Researcher: A tryptophan on a helix is the landmark of this site on a bacterial ABC transporter domain-containing protein. The binder is a nanobody, and each chain is numbered sequentially, with no antibody scheme.

The target is: MANSLVKRYKGAAGPALDNFNLQVHAGEFFGLLGANGAGKTTAISIFSGLFPPDSGTVSVLGIDFHQQPNKIKQMAGLVPQDIALYDNLTGRENLLFFGRLYGLTGKKLQDRIEWCLDFSRLTDQAADFVSTYSGGMKRRLNLAAGLLHIPHILFLDEPTVGIDAQSRHLIHGQLTELNKNGTTIIYTTHYMEEAQELCSRIGIIDDGRIIEQGTPAGLLQQSGRRNLEDLFLHLTGRQLRDCQI

The starting nanobody is: AVQLQASGGGFVQPGGSLRLSCAASGFTDDLYAMGWFRQAPGKEREFVSAINLLTDRTYYADSVKGRFTISRDNSKNTVYLQMNSLRAEDTATYYCARLEGPLLFGLSPDKFVDVWGQGTQVTVSS

Co-folded model of the target and the binder:
């Protein structure tokens, strides 16, 4: 839950979040939709405990951010848009490194590494240097590394940007299965087709504010629009995809 | 540390019913999921059922689906396993367990158990 959040970066012409209000229920697969620069990354960074808002309140799984921010970090997984893997280490070595950072050791660490390799479909490439991985392989490993500590809520910041269709499909299926098994997911994207396919509820963010929220089907029915991309253009006058195609 | 106390086991005829309960006490700050496992003599411990205490989602092994029901009371610290239509192959020691987080596909749920309770015996015999 987020109430009246405001965040302004030093030197910015205006706030990145401006009276931002959002509620996501435990067990939802929630999509936060908007164009680049609308405030998606800022919102996810605050929710995951990376830094505080300038004003307003945040509660994650009933835990108040201002009282216990470190507990939020322990319960949350963050999968950032920018991949933070070590190219000169193998896939297995990356998972070993991050697993030890989460405090895993011994057999538990080895079991968790094997699960992450299987989850990412990288078991056969685990001994290869990450420098040899495709963008899709890097994305899949980056996602799996965020799961080593078994988070109860997973924040994903545009996790399928710039990857092949096969890897995107695999990630979508795996996120759906995580959610079916009880993981709460907050997923940012500017690809409306992904949100329409994956998410149980969505929020549309524009200029740091949530301007509309609900189920994809409910929002399309209420507006009479063909799809979420059409709805977004109607509400904002903006195109969601500002790169090619 | 959290402690798990299982109870409700007993002797029952085939087709009968039992209700197991598991009470958690002590340090319960990270009590997010609880479940039941069982071990028959000479066999490995196997998963029976679990409940996610944040979402109330329930999970069942195929061998018990439709016959067993996991639930919890108004307190987050007690779960129940209602066992109906019991069969001889359900005879086992039943263990309550705390799970580290939500169940993840691709691994056996026992890999995510961090606390085991004491067992309670269930015997199904004519």
């Amino acid at each position: 839950m987020a109430n009246s959040l405001v965040k302004r970066y030093k030197g910015a012409a205006g706030p990145a979040l401006d009276n931002f209000n959002l509620q996501v229920h435990a067990g939802e697969f929630f999509g936060l939709l908007g164009a680049n620069g609308a405030g998606k990354t800022t919102a996810i960074s605050i929710f995951s405990g990376l830094f505080p808002p300038d004003s307003g309140t945040v509660s994650v799984l009933g835990i108040d951010f201002h009282q216990q921010p470190n507990k939020i970090k322990q319960m949350a997984g963050l999968v950032p848009q920018d991949i933070a893997l070590y190219d000169n280490l193998t896939g297995r070595e990356n998972l070993l490194f991050f697993g030890r950072l989460y405090g895993l050791t011994g057999k538990k660490l080895q079991d968790r590494i094997e699960w992450c390799l299987d989850f990412s479909r990288l078991t056969d490439q685990a001994a290869d240097f990450v420098s040899t991985y495709s963008g899709g392989m890097k994305r899949r490993l980056n996602l799996a590394a965020g799961l080593l500590h078994i988070p109860h809520i997973l924040f994903l910041d545009e996790p399928t940007v710039g990857i092949d269709a096969q890897s995107r499909h695999l990630i979508h299926g795996q996120l759906t299965e995580l959610n079916k098994n009880g993981t709460t997911i907050i997923y940012t994207t500017h690809y409306m087709e992904e949100a329409q396919e994956l998410c149980s509820r969505i929020g549309i963010i524009d200029d740091g504010r949530i301007i509309e929220q609900g189920t994809p089907a409910g929002l399309l029915q209420q507006s009479g629009r063909r799809n979420l991309e059409d709805l977004f253009l109607h509400l904002t006058g903006r195109q969601l995809r500002d790169c090619q195609i | 540390a959290v402690q798990l106390q299982a109870s409700g086991g007993g002797f029952v005829q085939p087709g009968g019913s039992l209700r197991l309960s598991c009470a958690a006490s002590g340090f319960t700050d990270d009590l997010y999921a609880m479940g039941w496992f069982r071990q028959a003599p000479g066999k490995e411990r196997e998963f029976v059922s679990a409940i996610n205490l944040l979402t109330d989602r329930t999970y069942y092994a195929d061998s018990v689906k439709g016959r067993f029901t996991i639930s919890r009371d108004n307190s987050k610290n007690t779960v129940y396993l209602q066992m109906n239509s019991l069969r001889a192959e359900d005879t086992a020691t039943y263990y309550c367990a705390r799970l580290e987080g939500p169940l993840l596909f691709g691994l056996s749920p026992d890999k995510f158990v961090d606390v085991w309770g004491q067992g309670t015996q269930v015997t199904v015999s004519s």

Modeller: All structures here, and all verdicts on whether binding rises, falls or holds, are computed rather than measured. Each design is compared with the current lead, initially the starting nanobody.

Researcher: In the binder's CDR3, K111 forms a salt bridge with target D111 near the like-charged K107, while F112 rests against target R112 and I150. Does K111R with F112Y retain, exceed or fall short of the lead's binding?

Modeller: It is predicted to fall short, with no reliable pose. Both mutations are conservative, but they come together, so neither can be blamed individually.

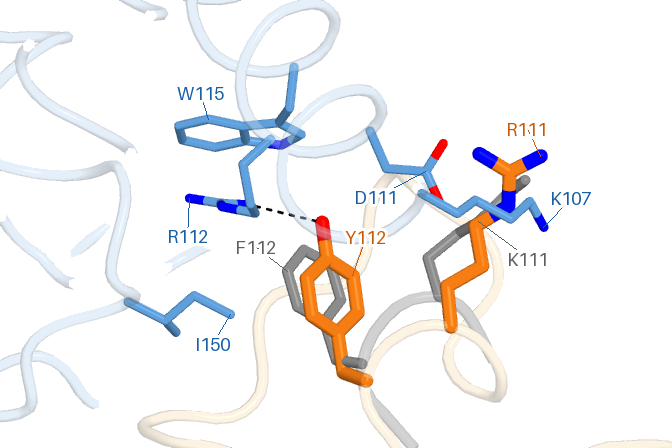
K111R and F112Y beside target K107, D111, R112 and I150, with old side chains gray, new ones orange and target residues blue. Throughout, dashed lines are the polar contacts of just the one model drawn; only those that persist from model to model count as bonds in the text.

Researcher: Binder T55, in CDR2, lies against target loop residues A26 and G27. Rank T55I against the current lead.

Modeller: The lead is predicted to bind more strongly. Isoleucine trades a hydroxyl for hydrocarbon bulk, but the variant's placement is too uncertain to explain the loss.

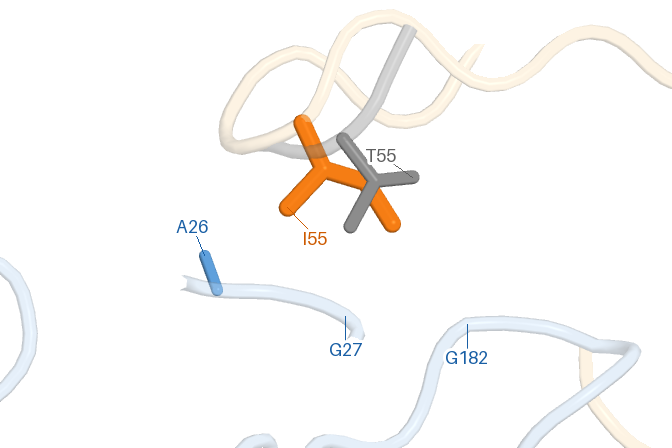
T55I beside target A26, G27 and G182.

Researcher: Binder E100, in CDR3, makes salt bridges with target K108 and R112. Tell me what E100D does to affinity.

Modeller: It lowers predicted affinity, and no dependable pose emerges. Aspartate keeps the charge but is one methylene shorter, so reach may matter for meeting those two basic residues.

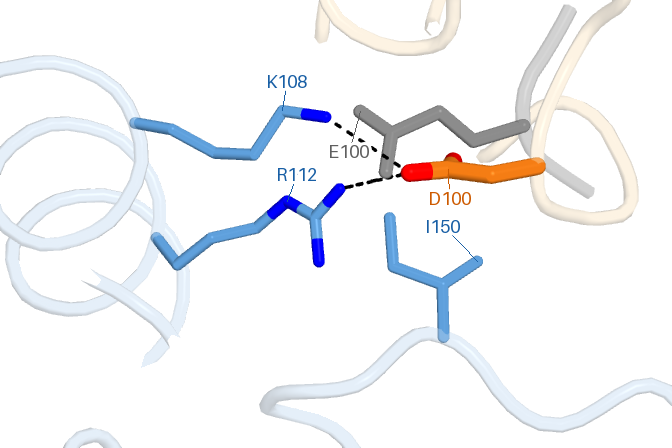
E100D with target K108, R112 and I150.

Researcher: Binder L104, in CDR3, leans on that target tryptophan, W115. Does L104A weaken or strengthen binding?

Modeller: It weakens modelled binding and leaves the pose unresolved. Alanine probably offers too little hydrophobic surface to cover the broad indole ring.

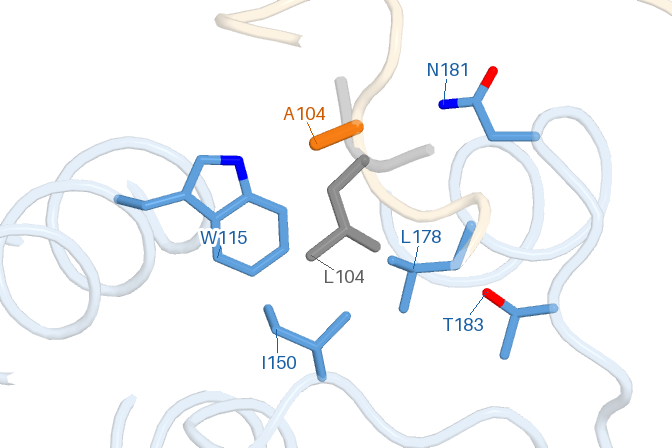
L104A with target W115, I150 and L178.

Researcher: L104G with F112Y alters the binder's contact with target W115 and its contacts with target R112 and I150. Does the binder become less sticky?

Modeller: Yes, less sticky by prediction, with no trustworthy pose. Glycine removes the side chain and loosens the backbone, which fits the alanine result, although the tyrosine could also contribute.

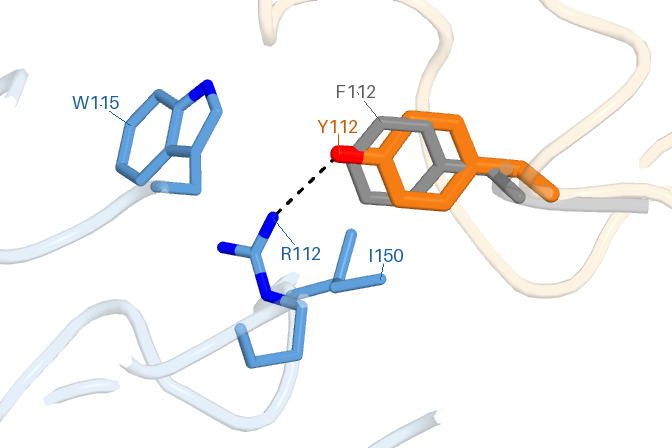
F112Y with target R112, W115 and I150.

Researcher: Binder R57, in CDR2, hydrogen-bonds to the backbone of target G27 and N179 and touches K180. Does R57H retain, exceed or fall short of the lead's binding?

Modeller: It far exceeds it in the predictions and becomes the current lead. H57 sits against target N181 and G182. Elsewhere, binder N52 gains a hydrogen bond to target H152, binder L103 a backbone hydrogen bond to target N181, and binder L54 contact with target M75. Binder Y32 leaves target M75, and binder P102 leaves target G182 and T183. The compact ring may let the loops settle more favorably than the long arginine does.

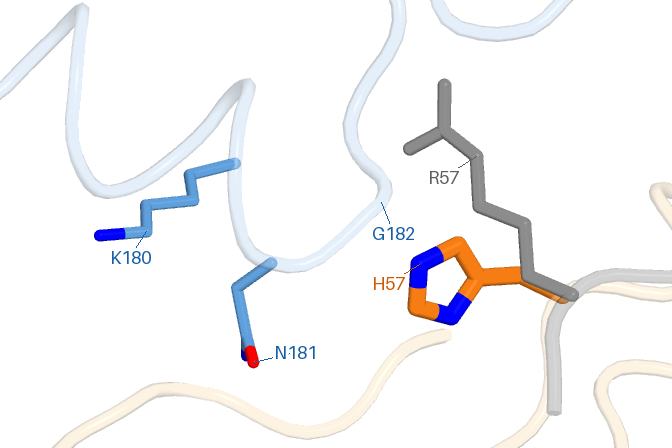
R57H near target K180, N181 and G182, with the old binder laid onto the new pose.

Researcher: In this lead's CDR3, P102 meets target I150, P151 and H152, and L104 meets target W115 and I150. Which binds more strongly, the lead or P102R with L104A?

Modeller: The lead, by a large computed margin, and the variant has no reliable placement. L104A is unfavorable alone in the starting design. A long, charged arginine may also suit the proline's niche poorly, but its share is unknown.

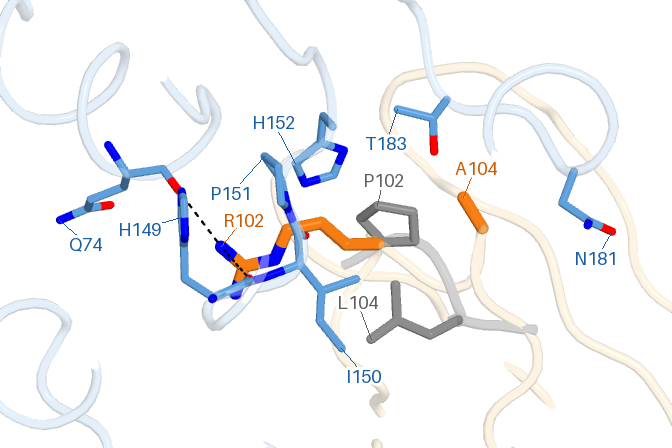
P102R and L104A with target I150, P151, H152 and N181.

Researcher: With H57 present, binder T55 only grazes target L61 and H152. What does T55I do to affinity here?

Modeller: It lowers the expected affinity. I55 reaches target A26, G27 and G182, binder Y32 regains target M75, and binder H57 hydrogen-bonds to the target's K180 backbone. However, binder N52 loses its bond to target H152, and binder L54 and P102 each lose a contact. The added bulk may shift its neighbors at a net cost.

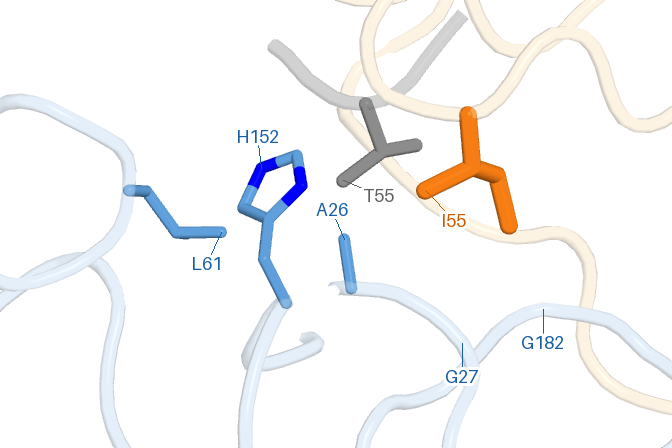
T55I among target A26, G27, L61, H152 and G182.

Researcher: Binder P102 lies along target I150 to H152, and binder K111 pairs with target D111. Does P102E with K111N weaken or strengthen binding?

Modeller: It greatly weakens predicted binding, leaving no credible pose. Asparagine cannot make the salt bridge, and glutamate brings charge to a largely nonpolar contact. Either or both could be responsible.

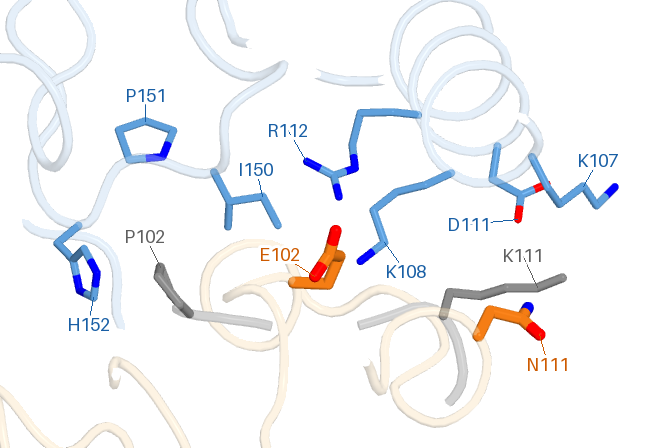
P102E and K111N near target D111, I150, P151 and H152, with the variant laid onto the earlier design's pose.

Researcher: Binder F105, in CDR3, makes a backbone hydrogen bond to target W115 and contacts target W115, F119, Q174, E177 and L178. Does F105P make the binder less sticky?

Modeller: No, it is predicted to be stickier, and the current lead now carries R57H and F105P. P105 keeps the hydrogen bond and touches target W115, E177, L178 and N181, while binder L31 gains target H152. Proline restricts the backbone, so it may hold the loop in a binding shape, outweighing the lost aromatic surface.

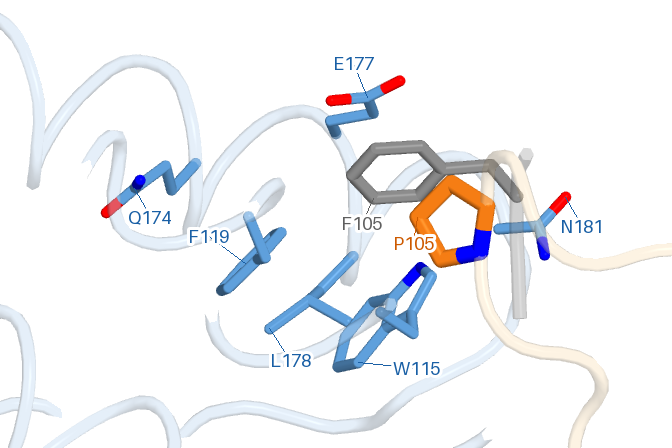
F105P with target W115, F119, Q174, E177, L178 and N181.

Researcher: On either side of that proline, binder L104 contacts target W115 and I150, and binder G106 just brushes W115. Does L104Y with G106F retain, exceed or fall short of the lead's binding?

Modeller: It falls far short in the predictions, with no settled pose. Two aromatic rings may crowd the tryptophan, or the loop may need glycine's flexibility. This pair cannot separate those explanations.

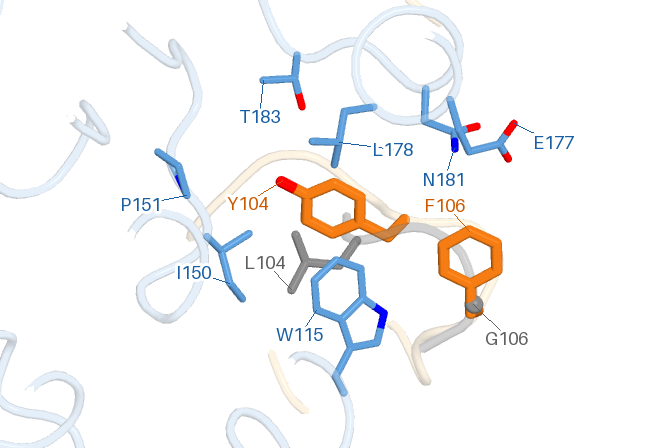
L104Y and G106F with target W115, I150, E177 and L178.

Researcher: In the lead containing P105, binder T55 rests on target A26. How does T55I rank against it?

Modeller: The lead is computed to be much stronger. I55 again contacts target A26, G27 and G182, and binder H57 bonds to the target's K180 backbone. In CDR1, Y32 gains target M75 and H152, while L31 loses both, along with target K71. Displacing that leucine may cost more than the new contacts return.

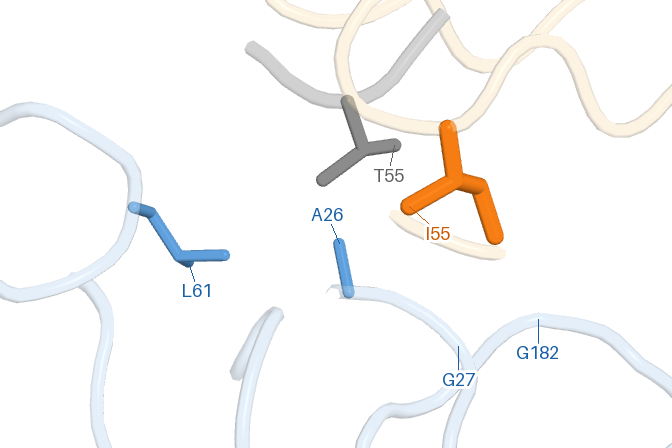
T55I with target A26, G27, L61 and G182.

Researcher: Binder Y32, in CDR1, makes only glancing contact with target H152. Tell me what Y32T does to affinity.

Modeller: It lowers modelled affinity. T32 still skims H152, so the local contact explains little. Binder D29 and P102 each gain a contact, but binder D30 loses its salt bridge to target K71, and binder L31 leaves target K71 and M75. The tyrosine may support the shape of CDR1.

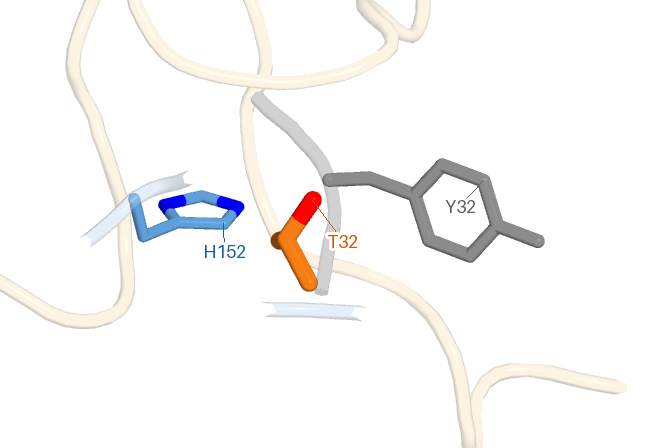
Y32T beside target H152.

Researcher: Binder D30 has that salt bridge with target K71, and Y59, in CDR2, lies against target N181 and hydrogen-bonds to its backbone. Does D30S with Y59V weaken or strengthen binding?

Modeller: It weakens predicted binding. Neither new residue holds a steady contact. Binder L31 also loses target M75, and binder L103 its backbone bond to target N181. Both replacements probably lack the reach or chemistry of the originals, though their separate costs are unknown.

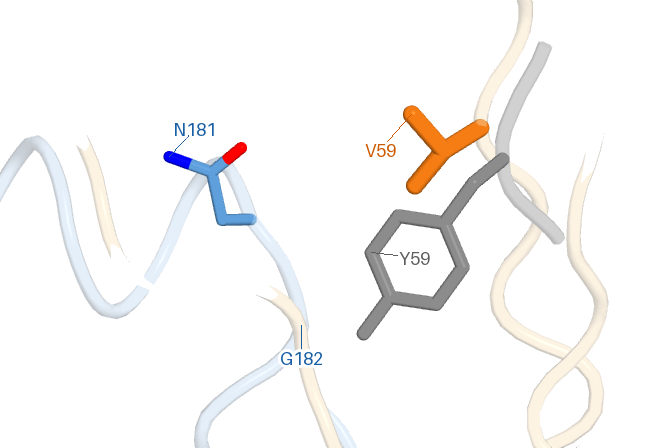
Y59V beside target N181 and G182.

Researcher: Binder A33, in CDR1, has no stable target contact, and binder T55 touches target A26. With A33P and T55I together, does the binder become less sticky?

Modeller: No, it is expected to be stickier, and both mutations join the current lead. P33 lightly brushes target H152, and I55 meets target A26 and G182. Binder L31 exchanges its packing against target H152 for a backbone hydrogen bond, binder Y32 gains H152, and binder L54 gains target A26. Binder D30 and L31 both release target K71.

Since T55I alone fares much worse on the same lead, A33P appears to make the difference, perhaps by setting CDR1 in a shape compatible with the isoleucine. No design shows what A33P does without it.

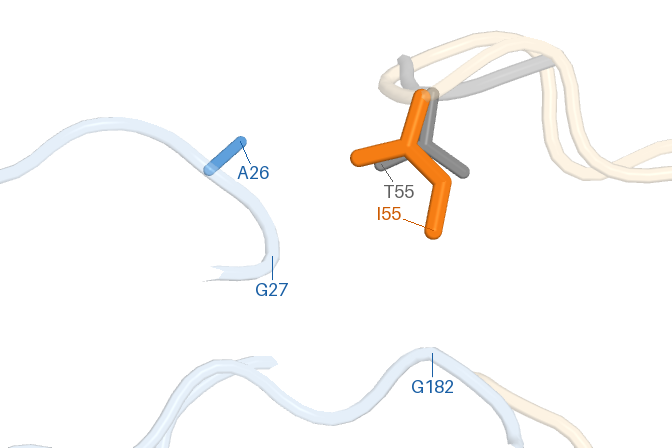
T55I near target A26, G27 and G182, with the old binder laid onto the new pose.

Researcher: Binder F112, in CDR3, now rests on target I150. Does F112W retain, exceed or fall short of the lead's binding?

Modeller: Its computed binding falls short. W112 scarcely reaches I150, although binder E100 picks up contact there. The larger ring probably cannot sit as the phenyl ring does.

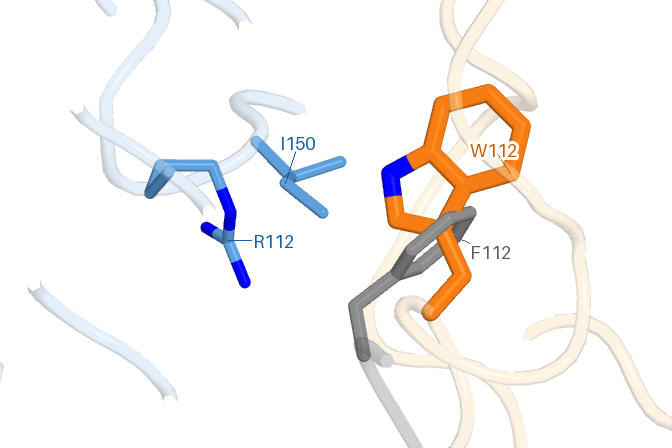
F112W with target R112 and I150.

Researcher: Which design ranks highest overall?

Modeller: The one carrying A33P, T55I, R57H and F105P. It is predicted to bind far better than the start, and its interface is modelled with confidence.

Its sequence is: AVQLQASGGGFVQPGGSLRLSCAASGFTDDLYPMGWFRQAPGKEREFVSAINLLIDHTYYADSVKGRFTISRDNSKNTVYLQMNSLRAEDTATYYCARLEGPLLPGLSPDKFVDVWGQGTQVTVSS

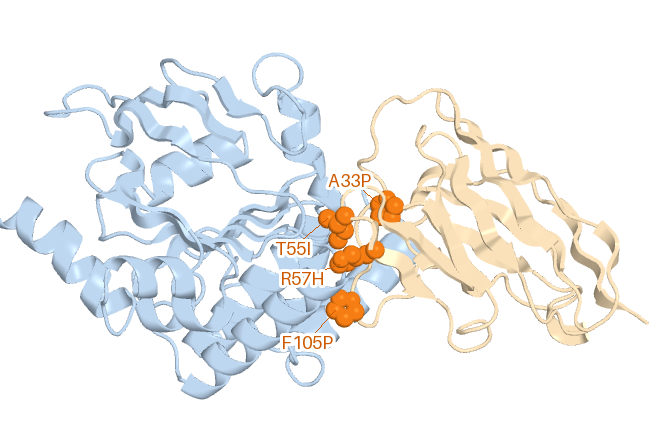
The final complex, with the target pale blue, the binder pale orange and the side chains that differ from the start as orange spheres.

Researcher: What does this target want from a binder?

Modeller: The predictions favor closely fitted hydrophobic cover for target W115 and I150, supplied by binder L104, L107 and F112, with P105 keeping a backbone hydrogen bond to the tryptophan. Beside that patch they favor complementary charges: binder E100 for target K108 and R112, and binder K111 for target D111.

Around target H152 and N181 to T183, they favor compact P102 and aromatic Y32 and Y59 on the binder, and histidine over arginine at binder position 57. Binder L31 covers target L61 and M75, and binder D29 pairs with target K71. Isoleucine at binder position 55 is favored only alongside P33.

They argue against shortening binder E100, shrinking L104 or Y32, and enlarging F112. Charge at binder position 102, aromatics at 104 and 106, and replacements of K111, D30 or Y59 also look unfavorable, though that evidence comes only from paired mutations.